Redesigning a Nanobody Against a PEGA Domain-Containing Protein

Target, a PEGA domain-containing protein from a bacterial candidate phylum: MIAFGGYSLWLASKNKKKVQAFLDQNPNAAKVYIKNKIGALGSGSLGVYSVDGEARNMVMMFSEGTKTGFYLTPGAHTITVGYQKTRASLVYQSVNTTYEPTELEIEVEAYKTYQLSFNEKEEHFDFEEKN

Starting binder, a nanobody and the first parent sequence: QVQLVESGGGSVQPGESLRLSCQASGRTISDFSMAWYRQAPGKQRELVARITSRGSTYYGDSAWGRFTISRDNTRNTVYLQMTSLNVEDTAVYYCNGRPILRGGYSPGEEYWGRGTQVTVSS

The two are predicted to dock like this:
Amino acid sequence: MIAFGGYSLWLASKNKKKVQAFLDQNPNAAKVYIKNKIGALGSGSLGVYSVDGEARNMVMMFSEGTKTGFYLTPGAHTITVGYQKTRASLVYQSVNTTYEPTELEIEVEAYKTYQLSFNEKEEHFDFEEKN
Amino acid sequence: QVQLVESGGGSVQPGESLRLSCQASGRTISDFSMAWYRQAPGKQRELVARITSRGSTYYGDSAWGRFTISRDNTRNTVYLQMTSLNVEDTAVYYCNGRPILRGGYSPGEEYWGRGTQVTVSS
């Protein structure tokens, strides 16, 4: 089941015109991919709820096939993120876990690409530059 | 590792002021997002104030207009100046810190102090 990732894709699709205008004015923007999980044992969905205090509809979301993400101008940003996971129960039904929204400060460099993910074992968000 | 130690709590009367301090050790906090949270008995912990590594501030609804968060990176300390205190401000106040996430690989880290009690009573 991939229902948890569909909300972010829907938002990225709806904001396409706004995102292109943003990129025209910010050609040096950084790119942040969102890592979701889909597997035989369950799923995990990472959502970005706000950037710098702006509501979700102001987040510069994008879609590239099955990958989603968002753009940021170079520099430091505060983001609000959340994570929800679903795991199959051996006892008869699925278990959903929704983690409390978390505010993170991240710093991005011009033209760079990053990935934002959630470490389910340690229960924290990770941020990694991709080359 | 980072250790956060709060101080400055105590008992005061309504209308009075207190200044809380959070001393960090182990690492400099210049690249940390720092915050104050509070928890009153029987209530969920709530954000009081946050200050980013670049100095931007946010305030929870209960603190807006009365409290000021600040940082002194040279002393590795974060402050909460509280004014016009009322009985609803009675709580344990906690310091929180998160390093800014940047560069190659940054695992999410979060540090909490043990808290300092603030009691406002007439």

Numbering ran sequentially along each chain shown. Structures and outcomes alike were computed by a prediction model; nothing here was measured in an assay.

The modelled site lay on the target's strands, chiefly residues 102 to 107 and 124 to 129. It was rich in acidic side chains (Glu103, Glu105, Glu107, Asp126, Glu128, Glu129), with Leu104, Ile106 and Phe127 adding greasy surface. The binder met it with two loops. In CDR2, Arg50 and Arg54 formed salt bridges with the target's Glu103 and Glu107, and Ser53 hydrogen-bonded to Glu105. In CDR3, Ile100 and Leu101 covered the greasy patch, Arg102 paired with Glu107, and the backbone from Leu101 to Gly108 hydrogen-bonded to the target's strands.

1. The first mutant carried R50P + Y58E, both in CDR2. In the parent sequence, Arg50 made a salt bridge with the target's Glu103, and Tyr58 rested against Thr78. Introducing R50P + Y58E gave a large predicted decline in binding, so the parent sequence stayed unchanged. The model could not place either new residue reliably. A likely reason is charge: one mutation removed a positive side chain and the other added a negative one, facing an acidic site. The pair was not separated.

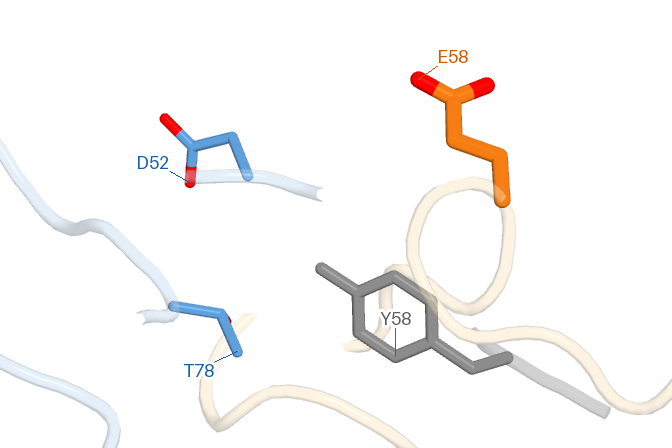
Close-up of Y58E laid onto the parent's pose, with the old side chain gray, the new one orange and the target's Asp52 and Thr78 blue. Only one of the repeated predictions is pictured each time, with dashes for its possible hydrogen bonds; the description keeps to bonds found in a majority of the models.

2. The next mutant carried P107K in CDR3. Pro107 had made only slight contact with the target's His124, Phe125 and Asp126. With P107K introduced, binding to the target was predicted to improve, and the mutant became the parent sequence. Lys107 now lay against His124, while Leu101 lost its contact with Leu104. The longer side chain probably offered His124 more surface than the compact proline had.

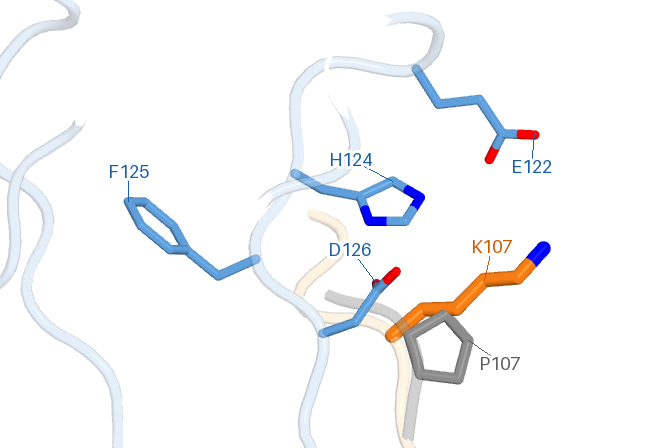
Close-up of P107K, with the target's Glu122, His124, Phe125 and Asp126.

3. G104N was then added to the Lys107 parent. Gly104, in CDR3, held the target's Glu129 through a hydrogen bond between the two backbones. G104N — predicted call: better. It was carried forward. Asn104 kept the same backbone bond, and the binder's Glu109 newly touched His124. These contacts only partly explained the gain, since the asparagine side chain made no listed contact of its own.

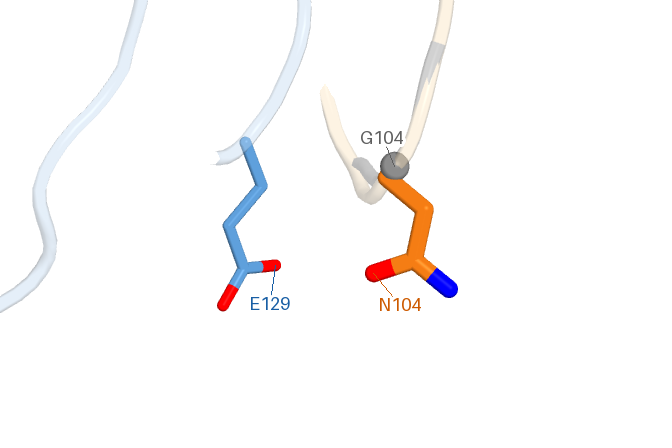
Close-up of G104N, with the target's Glu129.

4. S53Y changed CDR2. Ser53 hydrogen-bonded to the target's Glu105 through both its backbone and its side chain. The S53Y variant behaved in the model as a badly compromised binder, and the parent sequence was kept. The prediction gave no trustworthy position for Tyr53. Its bulk, where a small serine had fitted closely, was the probable cause.

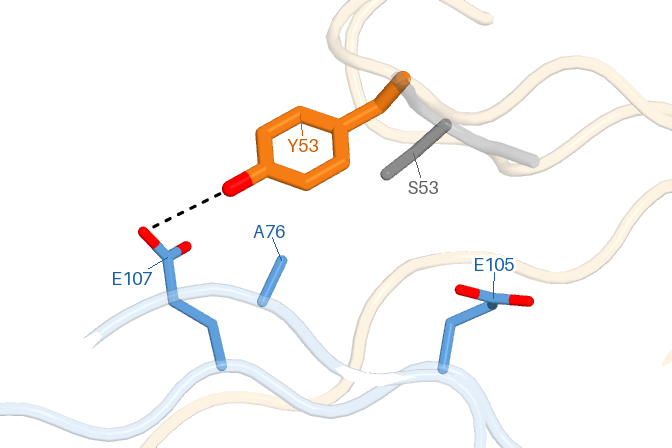
Close-up of S53Y, with the target's Ala76, Glu105 and Glu107.

5. N104S returned to position 104, where Asn104 held the target's Glu129 by its backbone alone. When N104S was introduced, the complex with the target was predicted to be no different, and Asn104 was retained. Ser104 made the same backbone hydrogen bond. Both side chains are small and polar, which may be why the exchange mattered so little.

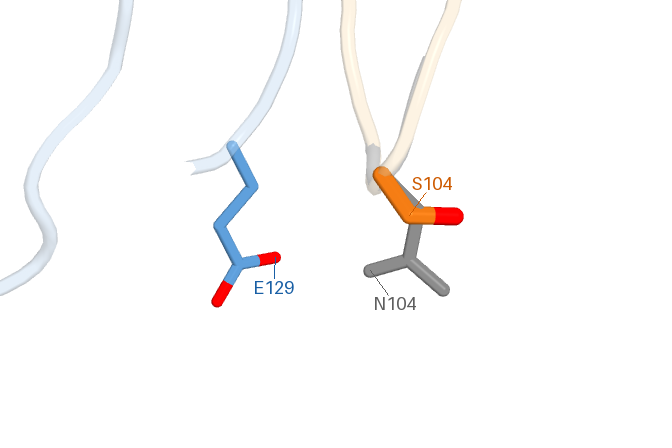
Close-up of N104S, with the target's Glu129.

6. G103N altered the neighboring CDR3 residue. Gly103 only grazed the target's Tyr114 and Glu129. Given G103N, the mutant was expected to fall far short of the parent sequence in binding the target, and it was dropped. The model no longer settled on a dependable arrangement for this residue. Glycine has no side chain, so there was perhaps too little room for one here.

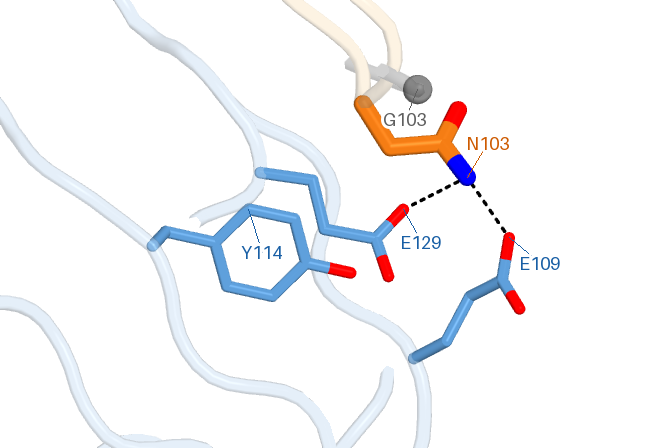
Close-up of G103N, with the target's Glu109, Tyr114 and Glu129.

7. This mutant combined N104K + G108S. Both parent residues, Asn104 and Gly108, made backbone-to-backbone hydrogen bonds, to the target's Glu129 and Phe125 respectively. Introducing N104K + G108S gave a predicted improvement in binding, and both mutations entered the parent sequence. The backbone bonds survived. Lys104 also lay against Glu129, and the Ser108 side chain contacted Phe125 and hydrogen-bonded to its backbone. Arg98 exchanged its contact with Leu104 for a hydrogen bond to the backbone of Glu103, and Glu109 left His124. Lysine's positive charge probably suited Glu129, but the two mutations were never tested apart.

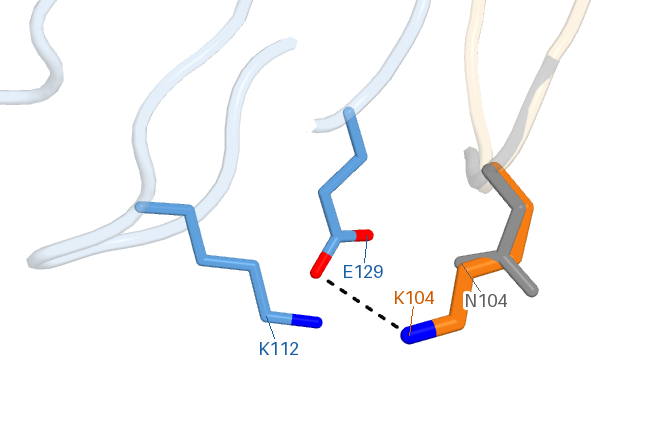
Close-up of N104K, with the target's Lys112 and Glu129.

8. R98N + L101Y came next, both in CDR3. Arg98 hydrogen-bonded through its side chain to the backbone of the target's Glu103. Leu101 covered Ile106 and Phe127 and made backbone hydrogen bonds with Glu105 and Glu107. With R98N + L101Y introduced, binding to the target was predicted to weaken greatly, and the parent sequence stood. Neither new residue had a reliable modelled position. Asparagine's shorter reach and tyrosine's greater bulk were both plausible causes, and this mutant could not tell them apart.

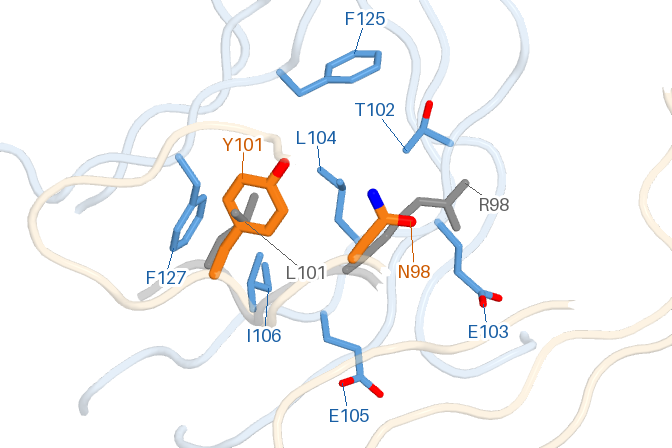
Close-up of R98N and L101Y, with the target's Thr102, Glu103, Leu104, Glu105, Ile106, Phe125 and Phe127.

9. Y58H + L101R paired a CDR2 mutation with one in CDR3. In the current parent, Tyr58 touched and hydrogen-bonded to the target's Glu103, and Leu101 covered Ile106 and Phe127. Y58H + L101R — predicted call: much worse. The parent sequence was not changed. Again the model left both new residues without a credible placement. Arginine's charge was probably a poor match for the greasy surface under Leu101, though the share owed to Y58H stayed unknown.

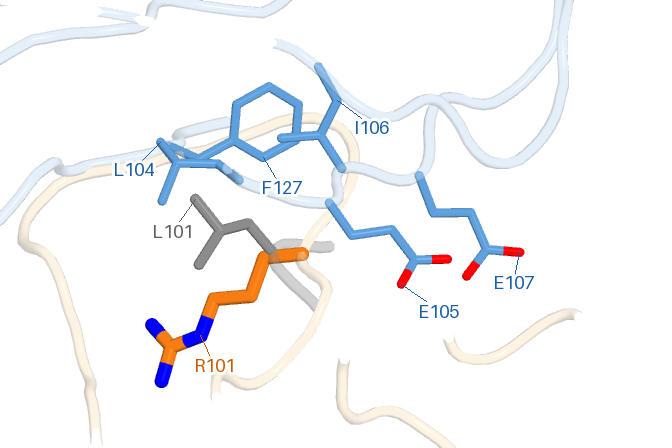
Close-up of L101R laid onto the parent's pose, with the target's Leu104, Glu105, Ile106, Glu107 and Phe127.

10. S53G revisited the CDR2 serine that hydrogen-bonded to the target's Glu105 through backbone and side chain. The S53G variant behaved in the model as a severely compromised binder, and Ser53 was kept. Gly53 held no steady contact with the target. Around it, Arg50 lost its salt bridge with Glu103 while Arg98 gained one, and Ile100 moved off Ile106. Glycine lacks the hydroxyl group that serine had offered Glu105, which probably contributed.

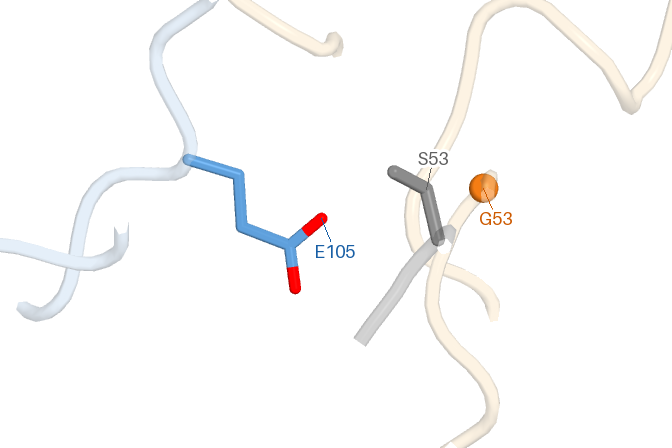
Close-up of S53G, with the target's Glu105.

11. P99V + K104N changed two CDR3 residues. Pro99 lightly touched the target's Glu105, while Lys104 lay against Glu129 and bonded to it through the backbone. When P99V + K104N was introduced, the complex with the target was predicted to be far weaker, and the parent sequence was retained. The binder took up a different pose, in which Val99 had no lasting contact and Asn104 brushed Glu122 and Glu123. Asn104 had served well in an earlier parent, so it was unlikely to be the whole cause, but the contacts did not settle the matter.

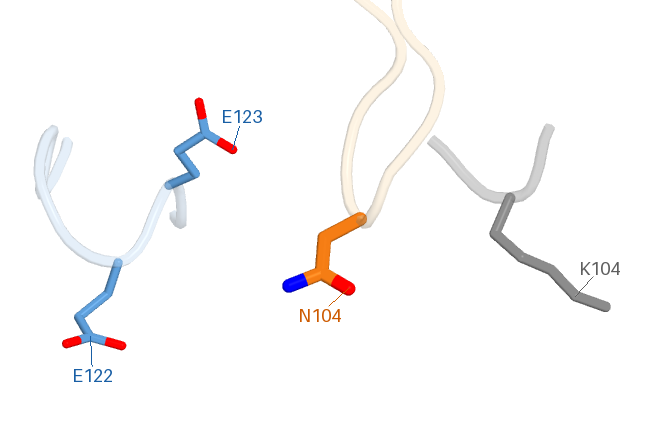
Close-up of K104N, with the old binder laid onto the new pose and the target's Glu122 and Glu123.

12. Y105R replaced a CDR3 tyrosine that touched and hydrogen-bonded to the target's Asp126. Given Y105R, the mutant was expected to equal the parent sequence in binding the target, and Tyr105 stayed. Arg105 gave up Asp126 but formed a salt bridge with Glu128. One acidic partner had apparently been traded for another, as arginine's positive charge would allow.

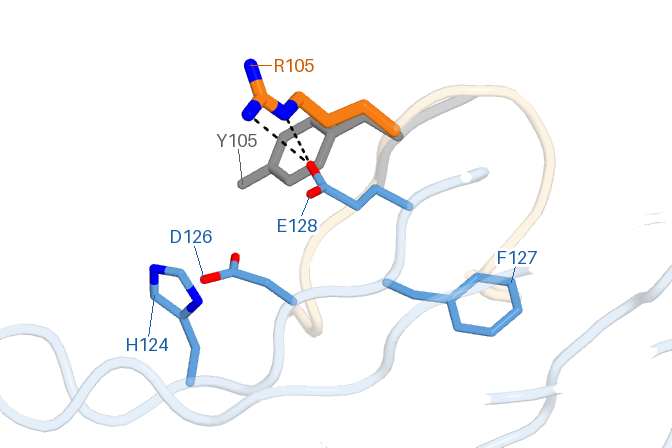
Close-up of Y105R, with the target's His124, Asp126, Phe127 and Glu128.

13. R98Q tested position 98 alone. The Arg98 side chain hydrogen-bonded to the backbone of the target's Glu103. Introducing R98Q produced no predicted shift in binding, and Arg98 was retained. Gln98 made the same hydrogen bond, which suggested that a polar side chain of sufficient length was enough here, without a charge.

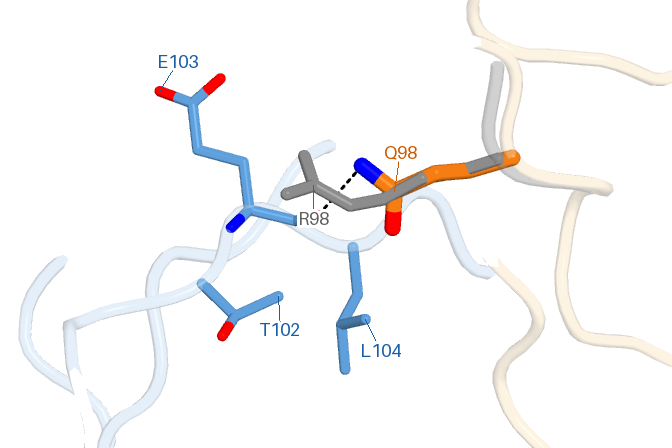
Close-up of R98Q, with the target's Thr102, Glu103 and Leu104.

14. I100V + G103M followed in CDR3. Ile100 lay across the target's Glu105, Ile106 and Glu107, and Gly103 grazed Tyr114 and Glu129. With I100V + G103M introduced, binding to the target was predicted to weaken greatly, and neither mutation was kept. The modelled complex lost its certainty at both positions. Methionine's bulk at a glycine position was the likelier fault, in keeping with G103N, but I100V was not tested alone.

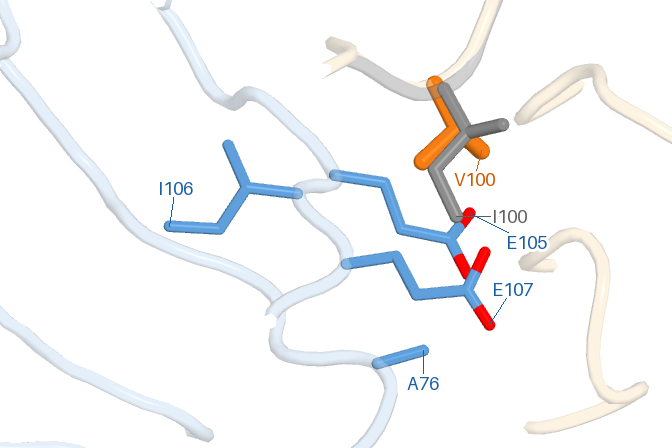
Close-up of I100V laid onto the parent's pose, with the target's Ala76, Glu105, Ile106 and Glu107.

15. L101N tested position 101 alone. Leu101 covered the target's Ile106 and Phe127 and made backbone hydrogen bonds with Glu105 and Glu107. L101N — predicted call: much worse. The parent sequence stood. Asn101 kept all of those contacts, yet Arg54 lost its salt bridge with Glu107 and Lys104 its backbone bond with Glu129. A polar side chain against a greasy patch was a probable reason.

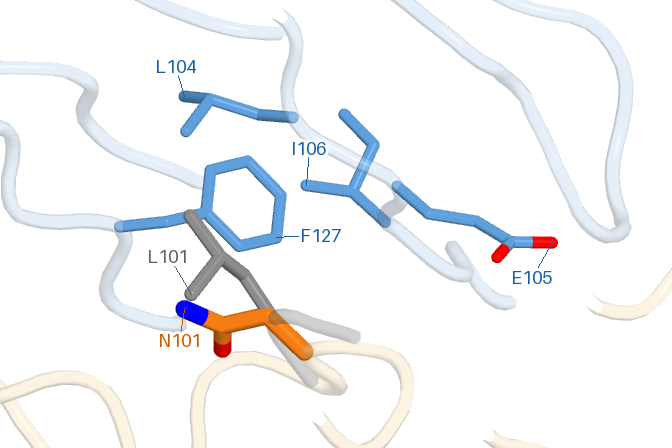
Close-up of L101N, with the target's Leu104, Glu105, Ile106 and Phe127.

The best design was therefore the parent sequence left by N104K + G108S. Relative to the starting binder it carried G104K + P107K + G108S, and its predicted binding was far better.

Final binder: QVQLVESGGGSVQPGESLRLSCQASGRTISDFSMAWYRQAPGKQRELVARITSRGSTYYGDSAWGRFTISRDNTRNTVYLQMTSLNVEDTAVYYCNGRPILRGKYSKSEEYWGRGTQVTVSS

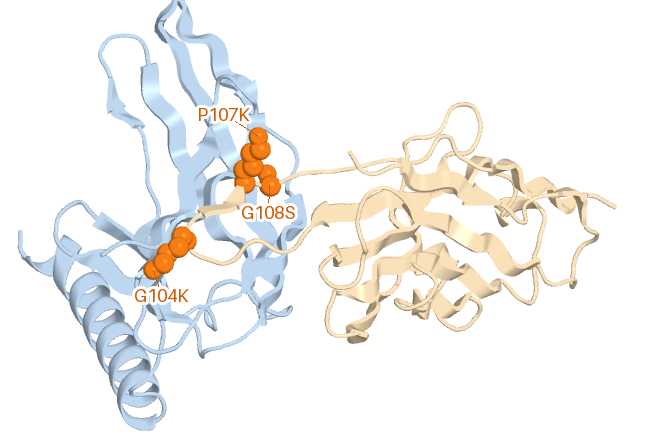
The whole final complex, with the target pale blue, the binder pale orange and the side chains that differ from the start shown as orange spheres.

What this target wants from a binder

The predictions favored a binder that laid CDR3 along the target's strands and answered their acidic side chains with positive or hydrogen-bonding ones. In CDR2, Ser53 was the clearest requirement, since both a larger and a smaller residue were predicted to do much worse. Arg50 and Arg54 faced Glu103 and Glu107; Arg50 and Tyr58 were changed only alongside other mutations, and Arg54 never, so their importance was inferred from contacts.

In CDR3, position 101 favored leucine over asparagine, and the paired mutants with tyrosine and arginine also did badly. Position 103 favored glycine. Position 98 accepted arginine or glutamine, and position 105 tyrosine or arginine. Lysine was favored at 107 and, together with Ser108, at 104. Ile100 and Arg102 made extensive contacts but were not tested on their own.

The predictions advised against polar side chains at 101, any side chain at 103, and any change to Ser53. They also counseled caution with added negative charge facing this acidic site, although the one mutant to try it carried a second mutation.